Side-chain swaps in a nanobody designed against CopZ

The target was a bacterial heavy-metal-associated domain-containing protein, the putative copper metallochaperone CopZ.

Target sequence: MIFEVANIECQNCANTIKNALCDDFGDISIDFSFNPRRLSVELKDDEIEAFKDALSDLGFEVLGQIKP

Starting nanobody, numbered sequentially along the chain rather than by an antibody scheme: QVQLVESGGALVQPGGSLRLSCAASGFTYGPIAMRWYRQAPGKEREWVAAIRIRNSFTTYEDSVKGRFTISRDDARNTVYLQMNSLKPEDTAVYYCAALEPFFDSSYGGPYVVLHWGQGTQVTVSS

Structure prediction before any mutation:
């Protein structure tokens, strides 16, 4: 699934997200060709809100989800 | 300054249960997640379970789902791992870890530090 995420300004932000969350939620990729940036991750339905909360704890807010 | 102190490791028989504890203190911003990792002799350290501080959401490595339960006690700043139906392959040193974000704009955004305890030995043997 793909989220639009605020405040991912540079690769250091993307690295922080990956370093903080990949153990818990699996592989994360960030596409800088969009503004706001797009974050890809495969989540179970019961993980979605926990993942959004995890991003918020790091200072990154989900603005929306891109439908397939 | 951050201190993570594990306890509760012991020798148990297959099918037995243990409860590990991790007392945590000394954070600057406070952790956003607490985790258990384990390392068997001759193997790489592996992630076992995590609990999110904000909402107590838990995640588990597939081989321990249904057998292990991570929990926390806010009042005592303590994280637990209840291990049931233990198997010989669960034998390892179990490490408590805490994920702490740091918000310092001189680094171009937030960064994280993963704090580690010293570990507690769990041995499952008949």
């Amino acid at each position: 699934m793909i989220f639009e995420v605020a405040n991912i300004e540079c690769q250091n932000c993307a690295n922080t997200i990956k370093n903080a969350l990949c153990d818990d939620f699996g592989d994360i990729s960030i596409d800088f060709s969009f503004n706001p940036r797009r974050l890809s991750v495969e989540l179970k339905d019961d993980e979605i809100e926990a993942f959004k909360d995890a991003l918020s704890d790091l200072g990154f807010e989900v603005l929306g989800q891109i439908k397939p | 300054q951050v201190q993570l102190v594990e306890s509760g490791g012991a020798l148990v028989q297959p099918g037995g249960s243990l409860r590990l504890s991790c007392a945590a203190s000394g954070f600057t911003y406070g952790p956003i997640a607490m985790r258990w990792y384990r390392q068997a002799p001759g193997k790489e350290r592996e992630w076992v379970a995590a609990i999110r501080i904000r909402n107590s959401f838990t995640t588990y490595e597939d081989s321990v789902k249904g057998r292990f339960t991570i929990s926390r006690d806010d009042a005592r700043n303590t994280v637990y791992l209840q291990m049931n139906s233990l198997k010989p392959e669960d034998t390892a040193v179990y490490y408590c870890a805490a994920l702490e974000p740091f918000f310092d704009s001189s680094y171009g955004g937030p960064y994280v530090v993963l704090h580690w305890g010293q570990g507690t030995q769990v041995t499952v043997s008949s």

All structures and outcomes described here were predicted, not measured, and real binding may differ.

Step 1. The swap V112->I in the binder's CDR3 was predicted to weaken binding relative to the starting design. Valine rested against target A20, and isoleucine kept that contact while also reaching target T16. Elsewhere, binder R54 gained a salt bridge to target D53. These added contacts did not explain the decline, and the starting design remained the running best.

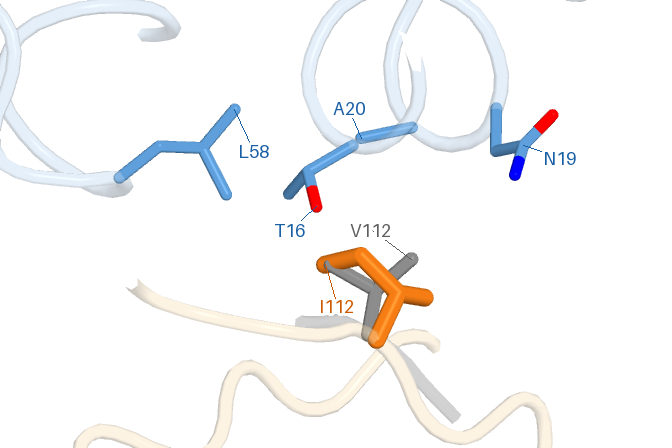
V112->I is shown with the old side chain in gray, the new one in orange, and target T16, N19, A20 and L58 in blue. Dashes in these pictures mark polar contacts in a single prediction; some don't hold up in repeat predictions, and the text doesn't count them.

Step 2. L99->M, also in CDR3, was predicted to be neutral. Leucine and methionine both lay against target A20. The small methyl group of this helical alanine appeared to be served equally well by either nonpolar side chain, and leucine was retained.

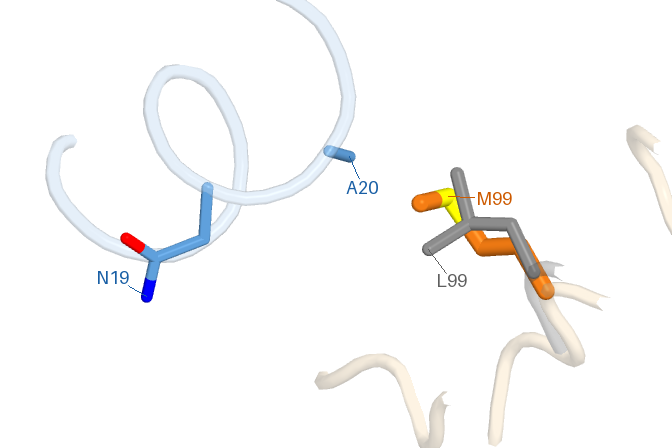
L99->M is shown beside target N19 and A20.

Step 3. With N55->D in CDR2, computed binding went down sharply. Asparagine had formed a hydrogen bond with target D53, whereas the variant could not be placed reliably on the target. Aspartate has nearly the same shape but trades a hydrogen-bond donor for a negative charge, so it probably turned an attraction to the target carboxylate into a repulsion.

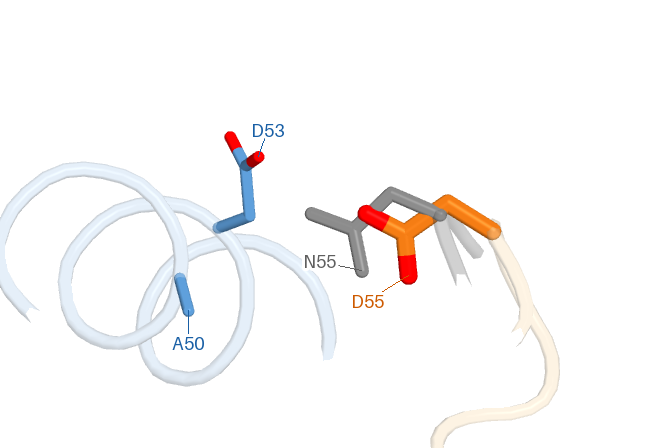
N55->D is shown with target A50 and D53.

Step 4. R35->T in CDR1 scored far below the running best. The arginine had made salt bridges to target D23 and D24 and a hydrogen bond to the backbone of target A20. No dependable complex was obtained with threonine, which is uncharged and was presumably too short to replace any of these interactions.

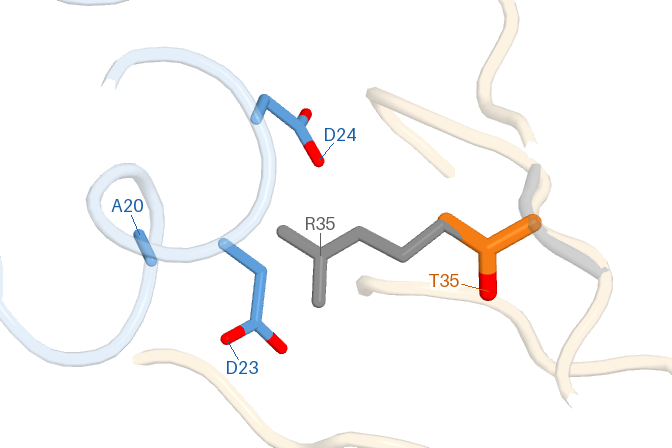
R35->T is shown near target A20, D23 and D24, with the variant laid onto the earlier design's pose.

Step 5. The paired CDR2 swap R54->W/F57->H lowered predicted affinity. Binder R54 had formed a salt bridge with target D57 and hydrogen bonds to target S56 and the backbone of target D53, while binder F57 had leaned on target D46, E47 and A50. The variant's binding mode was uncertain. Losing a positive charge beside acidic residues was a plausible cause, as was the smaller, more polar ring at position 57, but the two effects could not be separated.

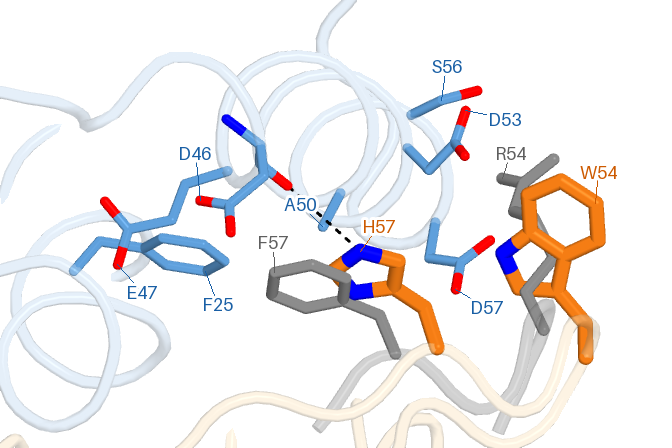
R54->W/F57->H is shown with target F25, D46, E47, A50, D53, S56 and D57.

Step 6. A50->N in the binder's CDR2 left computed binding essentially unchanged. Alanine only grazed target D24, whereas asparagine packed against it and added a hydrogen bond. The new bond may merely have repaid the cost of removing water from an amide, beside a carboxylate already engaged by binder R35, W47 and R52. The swap was not carried forward.

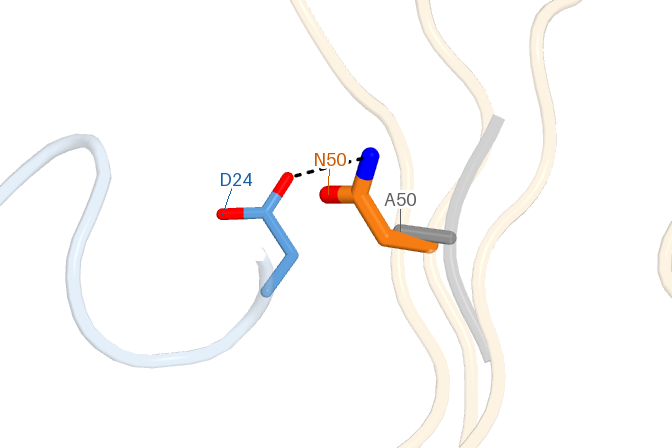
Binder A50->N is shown next to target D24.

Step 7. F103->R in CDR3 was predicted to be strongly deleterious. Phenylalanine had made a nonpolar contact with target L58, and the arginine variant had no well-defined position on the target. Although the site was rich in acidic residues, this part of it presented a leucine, which was probably a poor partner for a charged guanidinium group.

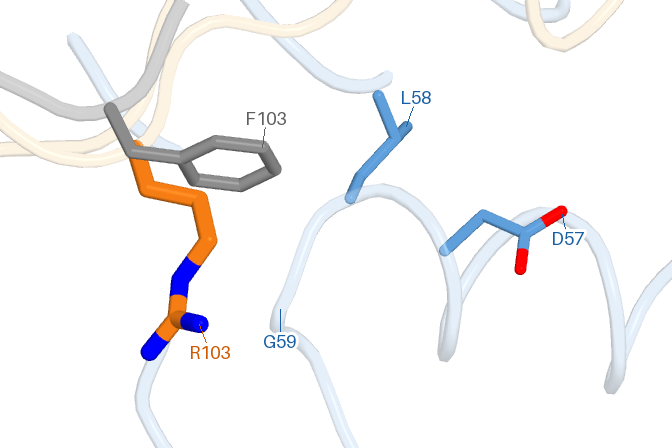
F103->R is shown with target D57, L58 and G59.

Step 8. Predicted affinity was much lower after I32->Y in CDR1. Isoleucine had sat against target D57 and L58, and no trustworthy arrangement emerged with tyrosine. The longer, rigid ring may not have fitted a space suited to a compact aliphatic side chain.

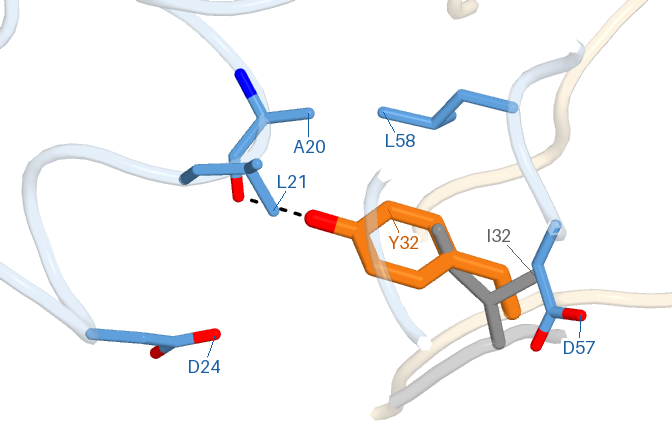
I32->Y is shown among target A20, L21, D24, D57 and L58.

Step 9. R35->G was predicted to weaken binding greatly. Glycine removed the side chain that had linked CDR1 to target D23, D24 and the A20 backbone, and the complex could no longer be modelled with confidence. Together with the threonine result, this suggested that the position depended on the reach and charge of arginine, and that step 4 had not simply reflected a poor fit of a branched residue.

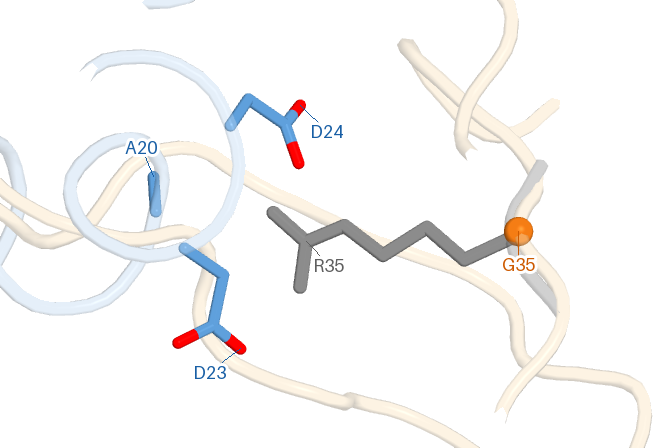
R35->G is overlaid on the earlier design's pose, with target A20, D23 and D24 drawn.

Step 10. G108->R/P110->L in CDR3 sent computed binding steeply down. Binder G108 had no persistent partner, but binder P110 had touched target F60 and formed a backbone hydrogen bond to target T16. The variant gave no reliable contacts for comparison. Glycine permits unusual backbone angles and proline restricts them, so either swap could have disturbed the loop's shape.

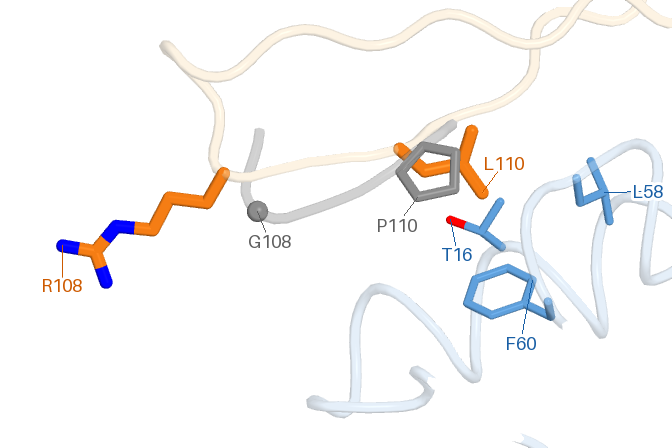
G108->R/P110->L is shown with target T16, L58 and F60.

Step 11. The CDR3 pair L99->A/P101->V scored below the running best. Binder L99 had covered target A20, while binder P101 had only brushed target D57 and L58. The placement of the variant was doubtful. Shortening the leucine could have uncovered target A20, and replacing the proline could have altered the loop, but this step alone did not distinguish between them.

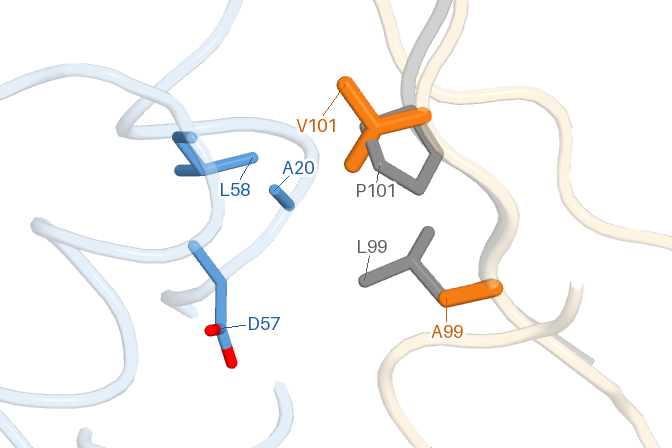
L99->A/P101->V is shown near target A20, D57 and L58.

Step 12. G108->V was predicted to be deleterious. The glycine had made no lasting contact with the target and the valine variant was not docked convincingly, so contacts offered no explanation. A branched residue may have strained a turn that glycine accommodated.

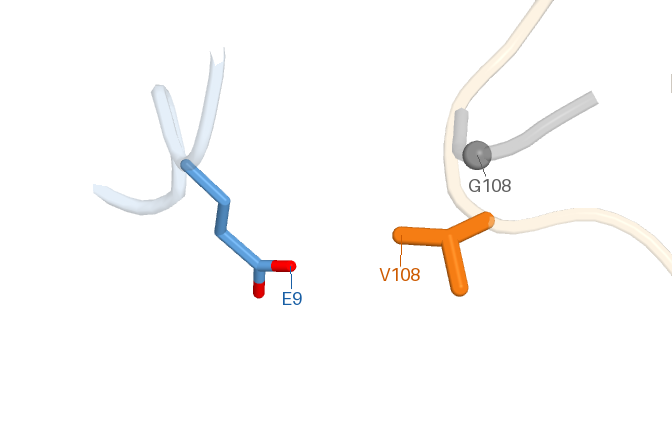
G108->V is shown with target E9.

Step 13. With P101->V alone, computed binding went up markedly, and the variant became the running best. Where proline had hardly reached target D57 and L58, valine packed against L58, probably giving a better nonpolar fit. Because the same swap had been part of the unfavorable pair in step 11, L99->A was the likely liability there.

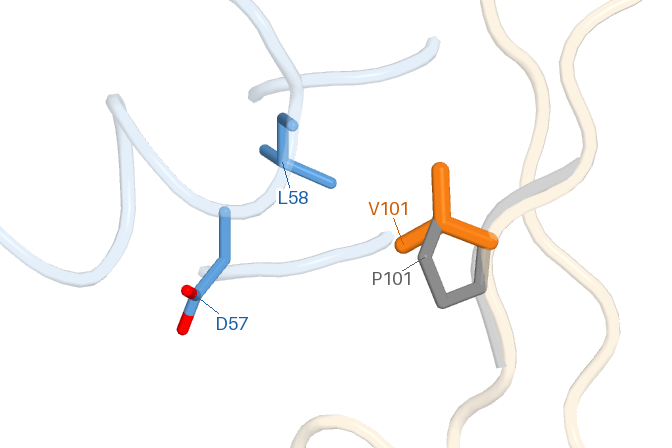
P101->V is shown beside target D57 and L58.

Step 14. I32->R/R35->N in CDR1 scored far below the new running best. Binder I32 had been in contact with target D57, and binder R35 still held target D23, D24 and the A20 backbone. The variant yielded no credible complex. Neither swap could be blamed alone, although both positions had already proved sensitive, and an arginine at position 32 evidently did not make up for the one removed from position 35.

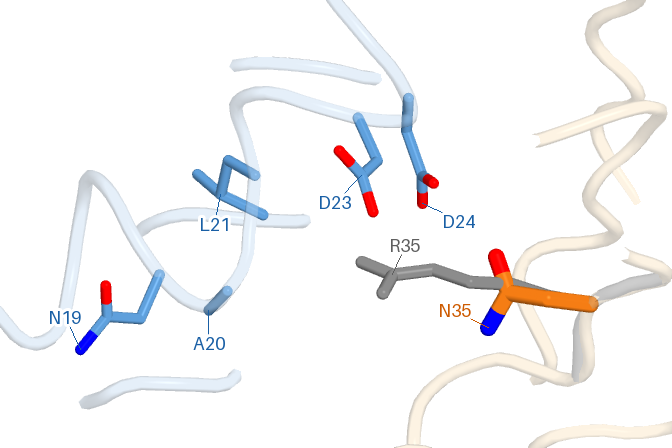
R35->N is shown on the earlier design's pose with target N19, A20, L21, D23 and D24.

Step 15. R54->Q in CDR2 gave a much lower predicted affinity. Arginine had lain against target D53, hydrogen-bonded to target S56 and formed a salt bridge with target D57, whereas glutamine made only glancing contact with D57. Binder R52 gained contacts with target D53 but lost its salt bridge to target D24, and binder F57 lost contact with target D46. A long cationic side chain at position 54 thus seemed to help hold CDR2 in place along this acidic helix.

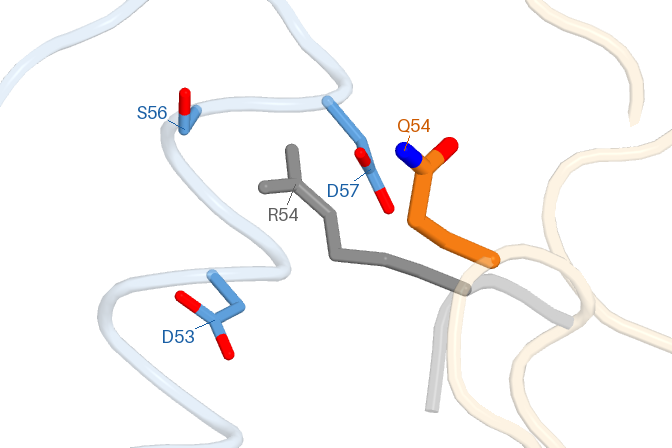
R54->Q is shown with target D53, S56 and D57.

Step 16. Y107->R/G109->Y in CDR3 was predicted to strengthen binding, and both swaps were carried forward. Binder Y107 had rested on target N12. In the variant, the new Y109 took over that contact and R107 had no stable partner. The ring may have been better placed from position 109, or the added positive charge may have suited the acidic target at a distance, but neither swap was tested alone.

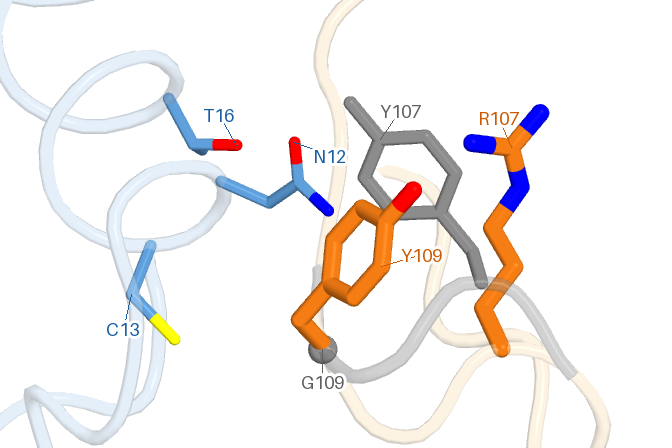
Y107->R/G109->Y is shown near target N12, C13 and T16.

Step 17. R52->Y in CDR2 was predicted to be beneficial and joined the running best. Arginine had formed salt bridges with target D24 and D57 and touched target A54. Tyrosine gave up the salt bridges but hydrogen-bonded to target D24 and packed against target L21, D24, F25 and A54. Nearby, binder F57 exchanged its contact with target D46 for one with target F25, and binder T59 met target D24. The ring apparently exploited a nonpolar patch between the acidic residues while keeping a polar link to its edge.

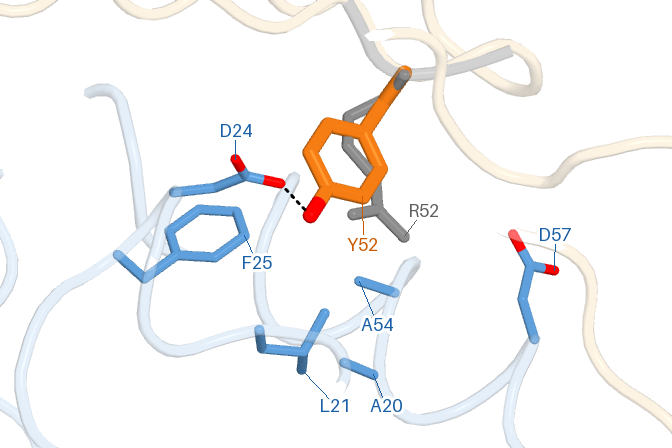
R52->Y is shown among target A20, L21, D24, F25, A54 and D57.

Step 18. F103->N in CDR3 scored about level with the running best and was not adopted. Phenylalanine had packed against target L58, whereas asparagine only skimmed target L58 and G59, and binder I32 also lost its contact with that leucine. The thinner contacts did not explain the unchanged outcome. The steep decline in step 7 may have reflected the charge or length of arginine more than the missing ring, or binder V101, absent then, may have made the ring dispensable.

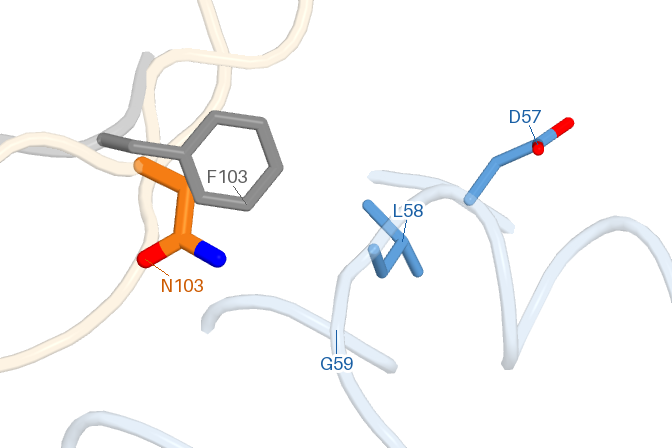
F103->N is shown with target D57, L58 and G59.

The best design overall was the one from step 17, which carried R52->Y/P101->V/Y107->R/G109->Y. It scored far above the starting design, and its interface was predicted with confidence.

Final nanobody: QVQLVESGGALVQPGGSLRLSCAASGFTYGPIAMRWYRQAPGKEREWVAAIYIRNSFTTYEDSVKGRFTISRDDARNTVYLQMNSLKPEDTAVYYCAALEVFFDSSRGYPYVVLHWGQGTQVTVSS

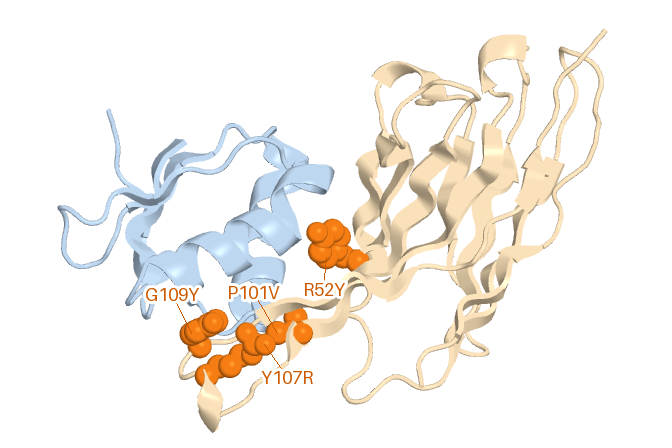
The whole final complex is shown with the target in pale blue, the binder in pale orange, and the side chains that differ from the start as orange spheres.

Taken together, the predictions favored a binder that met the acidic residues of two target helices with positive charges and hydrogen-bond donors. They called for arginine at binder position 35, facing target D24 and the A20 backbone, and arginine at position 54, facing target D53 and D57. The neutral amide of binder N55 was much preferred to an acid beside target D53. The binder's framework residues Y37 and W47 added hydrogen bonds to target D23 and D24, respectively, but were never varied.

The nonpolar parts of the site favored side chains of matching character and size. These were tyrosine at binder position 52 against target L21, F25 and A54, valine at 101 and isoleucine at 32 against target L58, and leucine or methionine at 99 with valine at 112 against target A20. In CDR3, the favored loop kept G108 and P110, the latter on target T16 and F60, and combined R107 with a Y109 that rested on target N12. Binder position 103 accepted phenylalanine or asparagine in the final background.

The predictions argued against short, uncharged replacements for binder R35 or R54, a negative charge at 55, a bulky ring at 32, arginine at 103 and a branched residue at 108. Extra contacts did not by themselves raise computed binding, and positive charge was not favored everywhere on this acidic target, since tyrosine scored above a salt-bridging arginine where nonpolar surface lay within reach.